The target was a DUF2141 domain-containing protein from Pseudomonadota, possibly a single domain of it, with the sequence: MKRSLLILLIAVASDVWAGDLKLNIHGSGMSGKNLYVAVHSIAADFPTRDDKAIKSVIVAKGDVIEHVIQNVPAGEYAVAVFADMNGNGALDSNFVGIPNEPVGVSRDAKGRFGPPKFADAAFKVGDGVTALSIELK

The starting design was an 80-residue minibinder with the sequence: SYDDLDEILEELRGDDPELAENIRKIIIRILKNLGGVKTLEQLAAIFKAIAEYTGFYEEEKGKKIEELVKRVYEKFIKNQ

Predicted structure:
Amino acid sequence: MKRSLLILLIAVASDVWAGDLKLNIHGSGMSGKNLYVAVHSIAADFPTRDDKAIKSVIVAKGDVIEHVIQNVPAGEYAVAVFADMNGNGALDSNFVGIPNEPVGVSRDAKGRFGPPKFADAAFKVGDGVTALSIELK
Amino acid sequence: SYDDLDEILEELRGDDPELAENIRKIIIRILKNLGGVKTLEQLAAIFKAIAEYTGFYEEEKGKKIEELVKRVYEKFIKNQ
Repeated sequence: MKRSLLILLIAVASDVWAGDLKLNIHGSGMSGKNLYVAVHSIAADFPTRDDKAIKSVIVAKGDVIEHVIQNVPAGEYAVAVFADMNGNGALDSNFVGIPNEPVGVSRDAKGRFGPPKFADAAFKVGDGVTALSIELK
Repeated sequence: SYDDLDEILEELRGDDPELAENIRKIIIRILKNLGGVKTLEQLAAIFKAIAEYTGFYEEEKGKKIEELVKRVYEKFIKNQ
């Protein structure tokens, strides 16, 4: 094997690096409810379109939930979480688009009469443990 | 048509086109909900609720949006 092949293998290895994502999810009255977690890597899909997101469903065991997503490929992500209070498997919203159920996003990103932007919610996953807190409100 | 709405939004769109588009979408949703909003106080309360929910606290643009809301009420709602 020549030096050029070793350089290629190192570059390929860096593209497959992954780390664990640890989410601390805080809310009120969530016990026994499903929490829907979506880890987005596509800015245009955040926060509402989750068909390409890394998805998890968690049964809440109280008001503080630790959830670990293992082997997340290294990259940039934004997280959206909602608590399904009525059990229909979907985020309920009123006619102007305000959710009727508790929601939160990474970095507590806010909008301007609209959804938060991916860039404001974004964080990086490397090869170590990445931890963040999300408040549902 | 929404030509009158776009005229109301013209100054905001020139200053902040992303915010203007977000406001436009909200107004269109409200106008399509027949019988849902009948007073200026109801319309203002909806916009206040959305501002609080999305975390919008920009004072000067908030005042501009309050004036826009009044113009939308006068143009599209008051005499319904």

All structures and binding outcomes described here were predicted by computation, and none came from an assay.

The site consisted mainly of two loop segments of the target. One presented the hydrophobic residues F95, V96, I98 and P99, which met binder R29, I30, N33, I50 and Y53. The other carried F113, which was enclosed by side chains from binder helices 2, 3 and 4 and by F56 in a loop. Binder N22 and T54 hydrogen-bonded to the backbone of this second segment. Binder D16 and E58 formed salt bridges with target R112, as did binder E18 with target K117.

Each mutant was built from, and compared with, the best design so far, termed the reference.

The first mutant combined I46->T and Y53->F, both in helix 3. Put simply, the pair was predicted to make the binder hold the target more tightly. I46 had only grazed target F95 and V96, whereas the smaller T46 settled against V96. F53 kept the tyrosine's contacts with target I98 and P99 and also reached V103, on a strand, suggesting that a ring without a hydroxyl suited this nonpolar patch. Elsewhere, binder R29 now hydrogen-bonded to the backbone of target F95, and binder V37 met its side chain. The two contributions could not be separated, and both mutations were carried into the new reference.

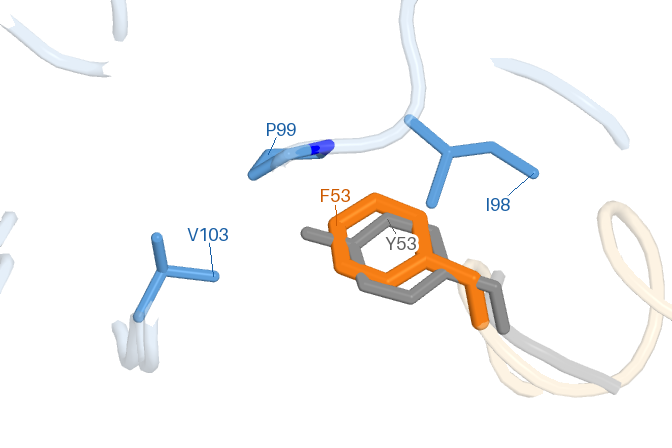
Y53->F beside target I98, P99 and V103, with the old side chain in gray, the new one in orange and target residues in blue. Here and below, any dashes link polar atoms that lie close in one sampled model; some don't hold up in repeat predictions, and the text doesn't count them.

The next mutant, G36->K with I50->V, was judged stabilizing for binding in the model. Loop residue G36 had made no lasting contact, while K36 lay against target F95, as the long aliphatic stem of a lysine can do with an aromatic ring. In helix 3, V50 retained the isoleucine's contacts with target V96, I98 and F113 despite being a carbon smaller. Either mutation may have supplied the gain, and the reference now included both.

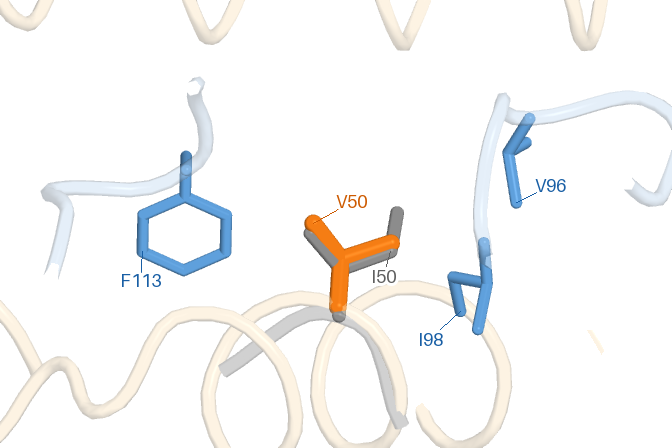
I50->V with target V96, I98 and F113.

The binder bearing E52->D and G62->L was predicted to engage the target about as tightly as the reference. Neither glutamate nor aspartate at position 52 of helix 3 made steady contact. L62, in helix 4, reached target F113 where glycine had not, and binder E18 gained a salt bridge to target R112. F113 was already well surrounded, so further covering may have offered little. The reference was left unchanged.

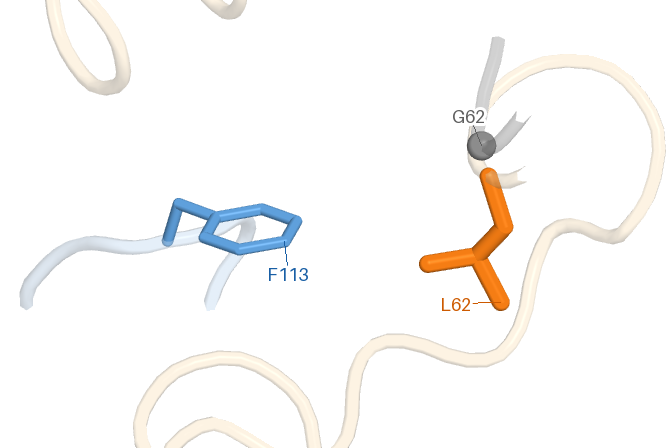
G62->L with target F113.

Assessed against the target, the mutant with I30->M and V37->D showed a large loss in predicted affinity. I30, in helix 2, had rested on target V96, but methionine met F95 instead. Loop residue V37 had touched F95, and aspartate, a poor partner for a hydrophobic ring, did not. Binder L34 came into contact with F95, while K36 left it and R29 lost its hydrogen bond to that residue's backbone. This end of the interface appeared to have rearranged unfavorably.

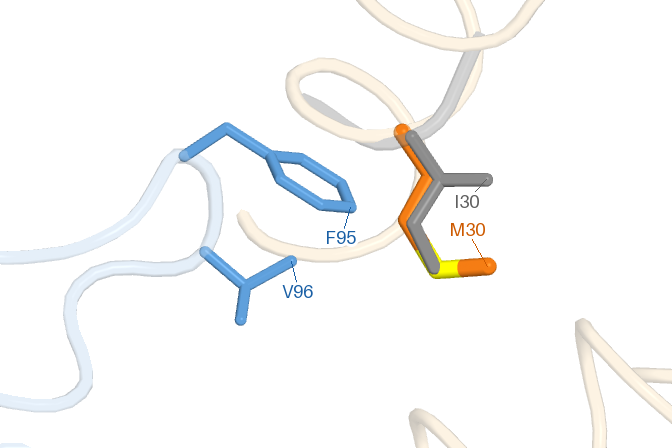
I30->M with target F95 and V96.

For A51->I together with G55->R, the computation gave much weaker binding, and no reliable bound structure. In the reference, A51 of helix 3 sat against target F113, and G55, in the following loop, skimmed target K110 and G111. Isoleucine may have crowded the space for F113. Arginine would have brought positive charge near K110 and removed the backbone freedom of glycine.

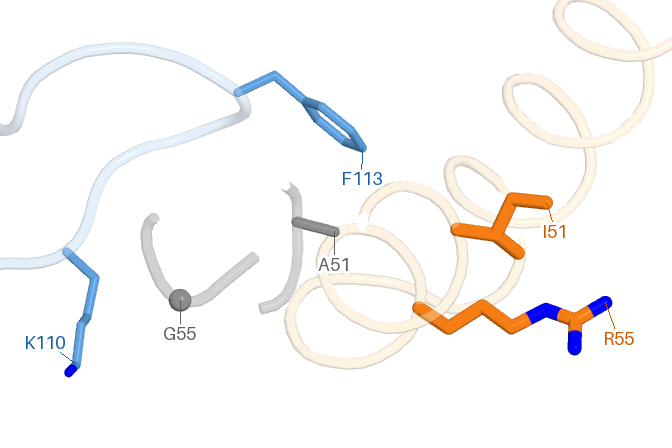
A51->I and G55->R laid onto the reference pose, with target K110 and F113.

In short, V50->W with F56->H was expected to loosen the binder's hold. Tryptophan kept the valine's partners, added target G97 and G114, and hydrogen-bonded to the backbone of V96. Histidine, however, lost the contacts of F56 with target R112 and F113. Binder T54 also lost its hydrogen bonds to the backbone of G111 and F113, and its contact with the F113 side chain. The bulky indole may have displaced the target loop, or the smaller, more polar histidine may have failed to support it.

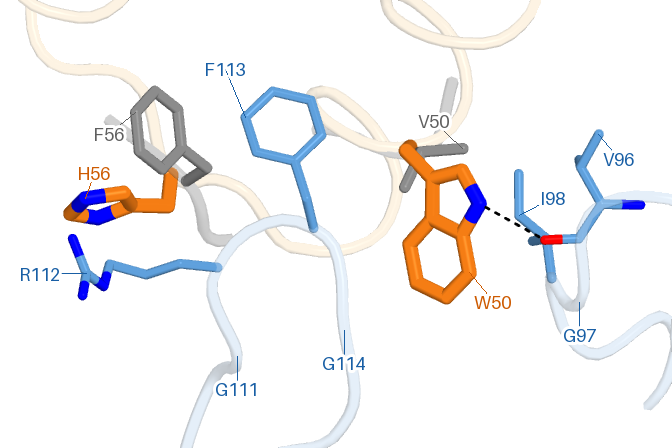
V50->W and F56->H with target V96, G97, I98 and the G111–G114 segment.

The combination of I30->N and V37->E was classed as strongly destabilizing for predicted binding. The complex could not be modelled with confidence, so the new contacts were unknown. Both mutations put polar groups where branched hydrocarbons had met target V96 and F95. Such groups are costly to shield from water without a hydrogen-bonding partner, which was a plausible source of the loss.

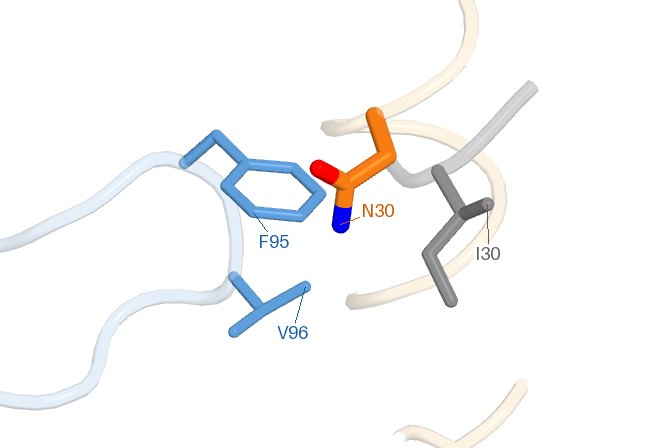
I30->N laid onto the reference pose, with target F95 and V96.

A binder carrying V37->I and I65->A was computed to engage the target far less tightly than the reference. Isoleucine preserved the contact of position 37 with target F95. Alanine at position 65, in helix 4, no longer reached F113, and a new salt bridge between binder E18 and target R112 did not make up the difference. A gap beside F113 was the more evident explanation, although the larger residue at position 37 could also have contributed.

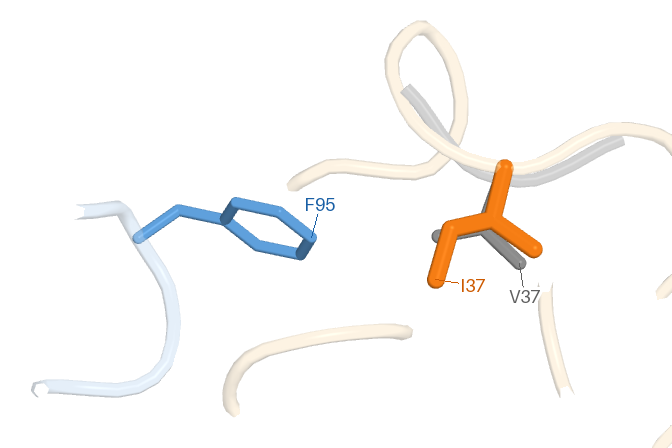
V37->I with target F95.

The mutant pairing L19->P with V37->Y suffered a large drop in predicted affinity and yielded no trustworthy pose. L19 had lain against target R112 and F113. Proline would have shortened that side chain and, lacking a backbone NH, could have distorted helix 2. Tyrosine was also much bulkier than the valine it replaced beside target F95.

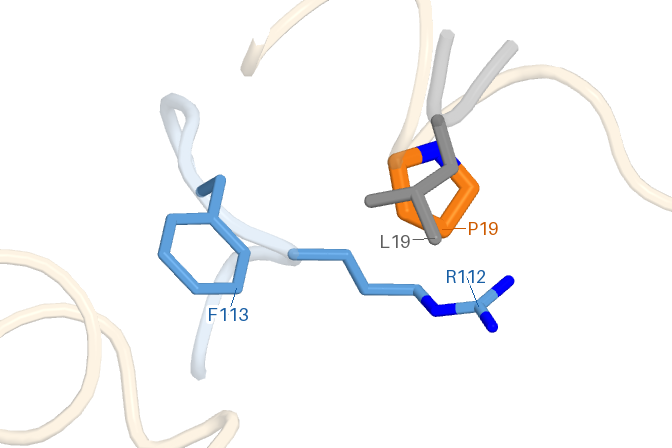
L19->P with target R112 and F113.

Much weaker binding was computed for E18->R with E58->D, and the binder's placement was uncertain. E18, in helix 2, had formed a salt bridge with target K117, and loop residue E58 another with R112. Arginine would have turned the first attraction into a repulsion, while aspartate kept the charge of the second but shortened its reach. The result was consistent with this basic edge of the target favoring acidic partners.

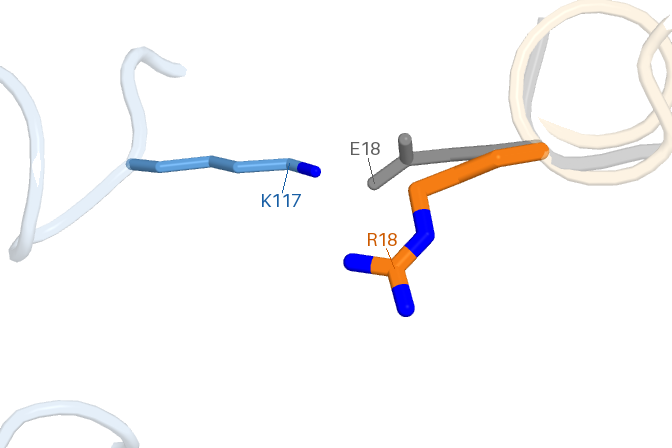
E18->R laid onto the reference pose, with target K117.

Put plainly, F53->H with K61->R made the binder adhere less tightly in the prediction. Histidine still touched target I98 and P99 but no longer V103, suggesting that a smaller, more polar ring covered this patch less well. In helix 4, arginine at position 61 remained a positive charge close to target R112, just as lysine had been.

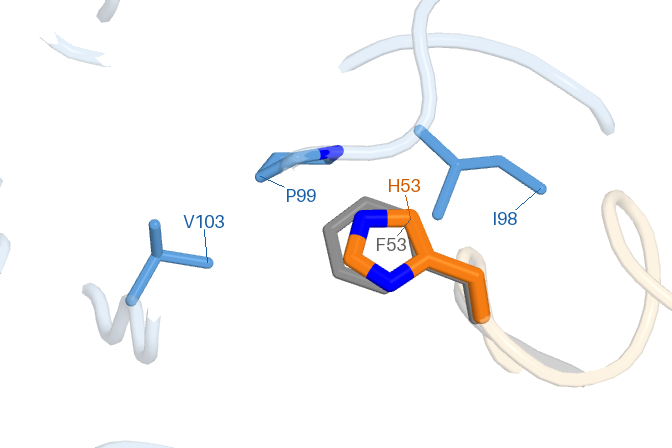
F53->H with target I98, P99 and V103.

The modelled verdict on R29->K with G55->A was a severe destabilization of binding, with no dependable structure of the complex. R29, in helix 2, had hydrogen-bonded to the backbone of target F95 while lying against V96. Lysine retained the charge but lacked the reach and broad hydrogen-bonding group of arginine. Alternatively, since alanine and arginine at position 55 had both accompanied large losses, that loop may have required a conformation favorable only to glycine.

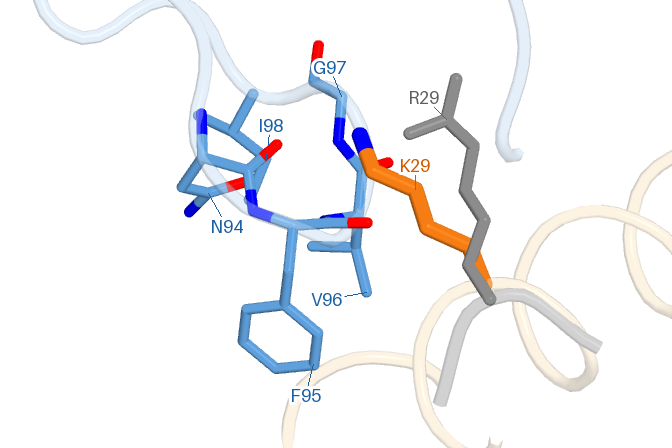
R29->K laid onto the reference pose, with target residues N94 to I98.

With V37->N and F56->Y, the binder was expected to engage the target far more weakly than the reference, and no convincing pose emerged. Asparagine placed an amide where valine had met target F95. Tyrosine added a hydroxyl to the ring that had lain against R112 and F113, perhaps where there was no room for it. Every replacement of V37 had now coincided with a large loss, though always alongside another mutation.

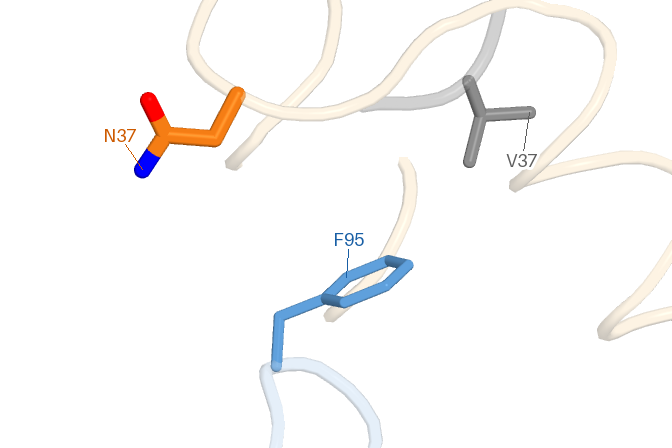
V37->N laid onto the reference pose, with target F95.

Evaluated against the target, the mutant containing F56->W and E58->D lost predicted affinity. Tryptophan maintained the loop's contacts with target R112 and F113, but aspartate gave up the salt bridge to R112, presumably because it was too short. Binder E18 paired with R112 in this mutant without restoring the outcome. The missing bridge was the visible defect, although the larger ring might also have fitted less well.

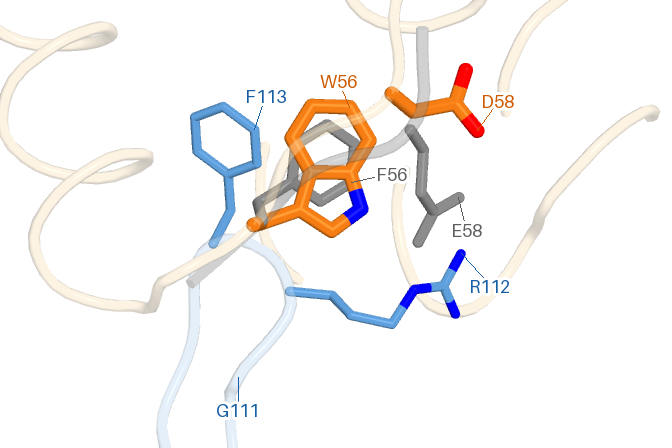
F56->W and E58->D with target G111, R112 and F113.

The calculation for F56->M with E58->L indicated weaker binding. Methionine touched target R112 and F113 as phenylalanine had, while leucine exchanged the salt bridge with R112 for a contact with F113. Binder E18 again paired with R112, and binder K61 was no longer near that like charge. These apparent compensations fell short, suggesting that the aromatic ring, the glutamate or both were worth more than added aliphatic contact.

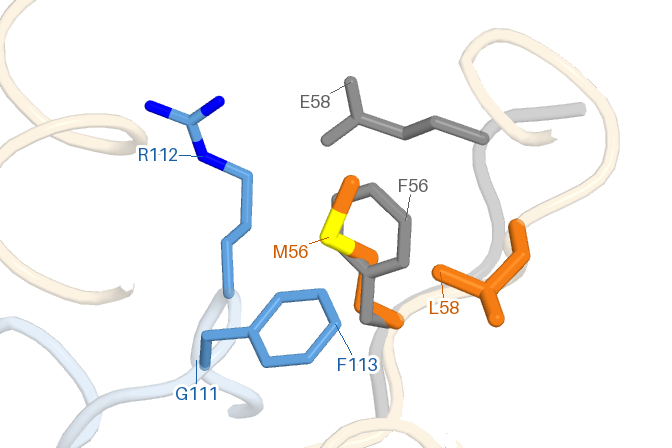
F56->M and E58->L with target G111, R112 and F113.

Simply stated, I23->P with A49->F was predicted to weaken the binder's grip greatly, and the bound arrangement was left unresolved. I23 had contacted target F113 from within helix 2, where proline would be expected to break the helical hydrogen bonding. A49, in helix 3, had only brushed target I98, and a phenyl ring there may have been too large to accommodate.

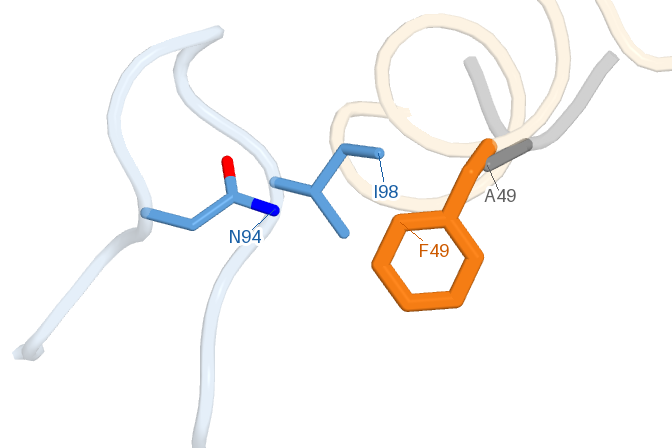
A49->F laid onto the reference pose, with target N94 and I98.

The pair V50->I and I65->Y was rated as strongly destabilizing for computed binding. The restored isoleucine met target V96, I98 and F113 as valine had, and tyrosine still touched F113. Around target R112, binder E58 lost its salt bridge, E18 gained one and K61 moved away. These contacts did not clearly account for so large a loss. Because I50 had been accommodated in earlier designs, a poor fit of tyrosine seemed the likelier cause.

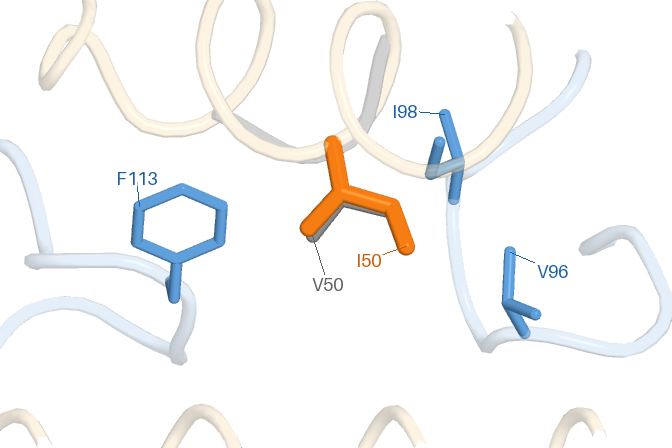
V50->I with target V96, I98 and F113.

The binder with E18->D and F53->L was modelled as engaging the target less tightly than the reference. Aspartate preserved the salt bridge to target K117, but leucine kept only I98, losing P99 and V103. Binder T46 and V50 parted from target V96, and R29 lost its hydrogen bond to F95, while binder I26 and R29 gained contacts with V96 and G97, respectively. Leucine probably covered too little of the patch, allowing the target loop to shift.

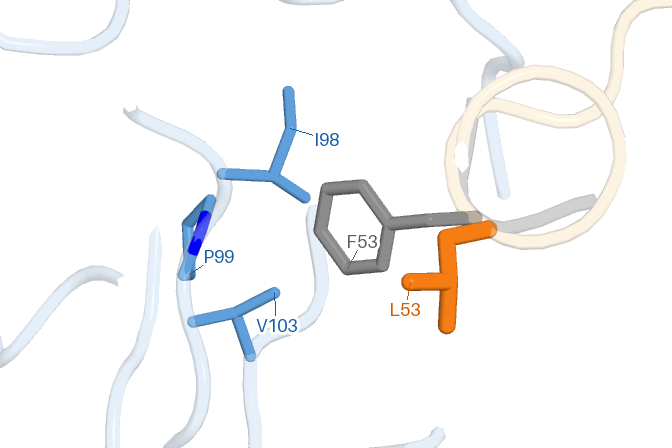
F53->L with target I98, P99 and V103.

The best design overall was therefore the second mutant, which carried G36->K, I46->T, I50->V and Y53->F. It was predicted to bind far better than the starting design, with a confidently modelled interface.

Its sequence was: SYDDLDEILEELRGDDPELAENIRKIIIRILKNLGKVKTLEQLAATFKAVAEFTGFYEEEKGKKIEELVKRVYEKFIKNQ

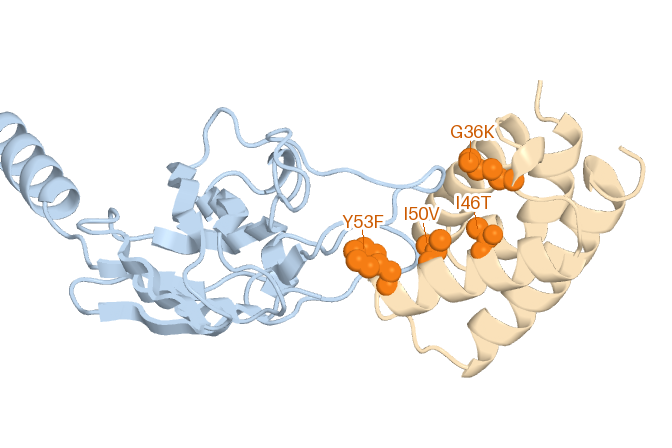
The final complex, with the target in pale blue, the binder in pale orange and the side chains that differ from the start as orange spheres.

Although mutations were made in pairs, limiting conclusions about any one position, the predictions favored a closely fitted hydrophobic enclosure for target F113. It was formed by binder L19, I23, I26, F47, V50, F56 and a medium-sized aliphatic residue at 65, with a small A51 and an adjacent G55. Binder N22 and T54 secured the backbone of that target loop. At target F95 and V96, the favored partners were compact, branched I30, V37 and T46, together with R29, N33 and the long K36. Phenylalanine at binder position 53 best spanned target I98, P99 and V103. The basic target residues R112 and K117 were best met by acids at binder positions 16, 18 and 58, with the length of glutamate preferred at 58.

The predictions argued against proline in helix 2, polar or bulky replacements at binder positions 30 and 37, any side chain at 55, marked changes of size around target F113, and positive charge facing K117. Additional contacts alone did not ensure tighter predicted binding, and the favored design preserved the backbone hydrogen bonds and salt bridges around its hydrophobic center.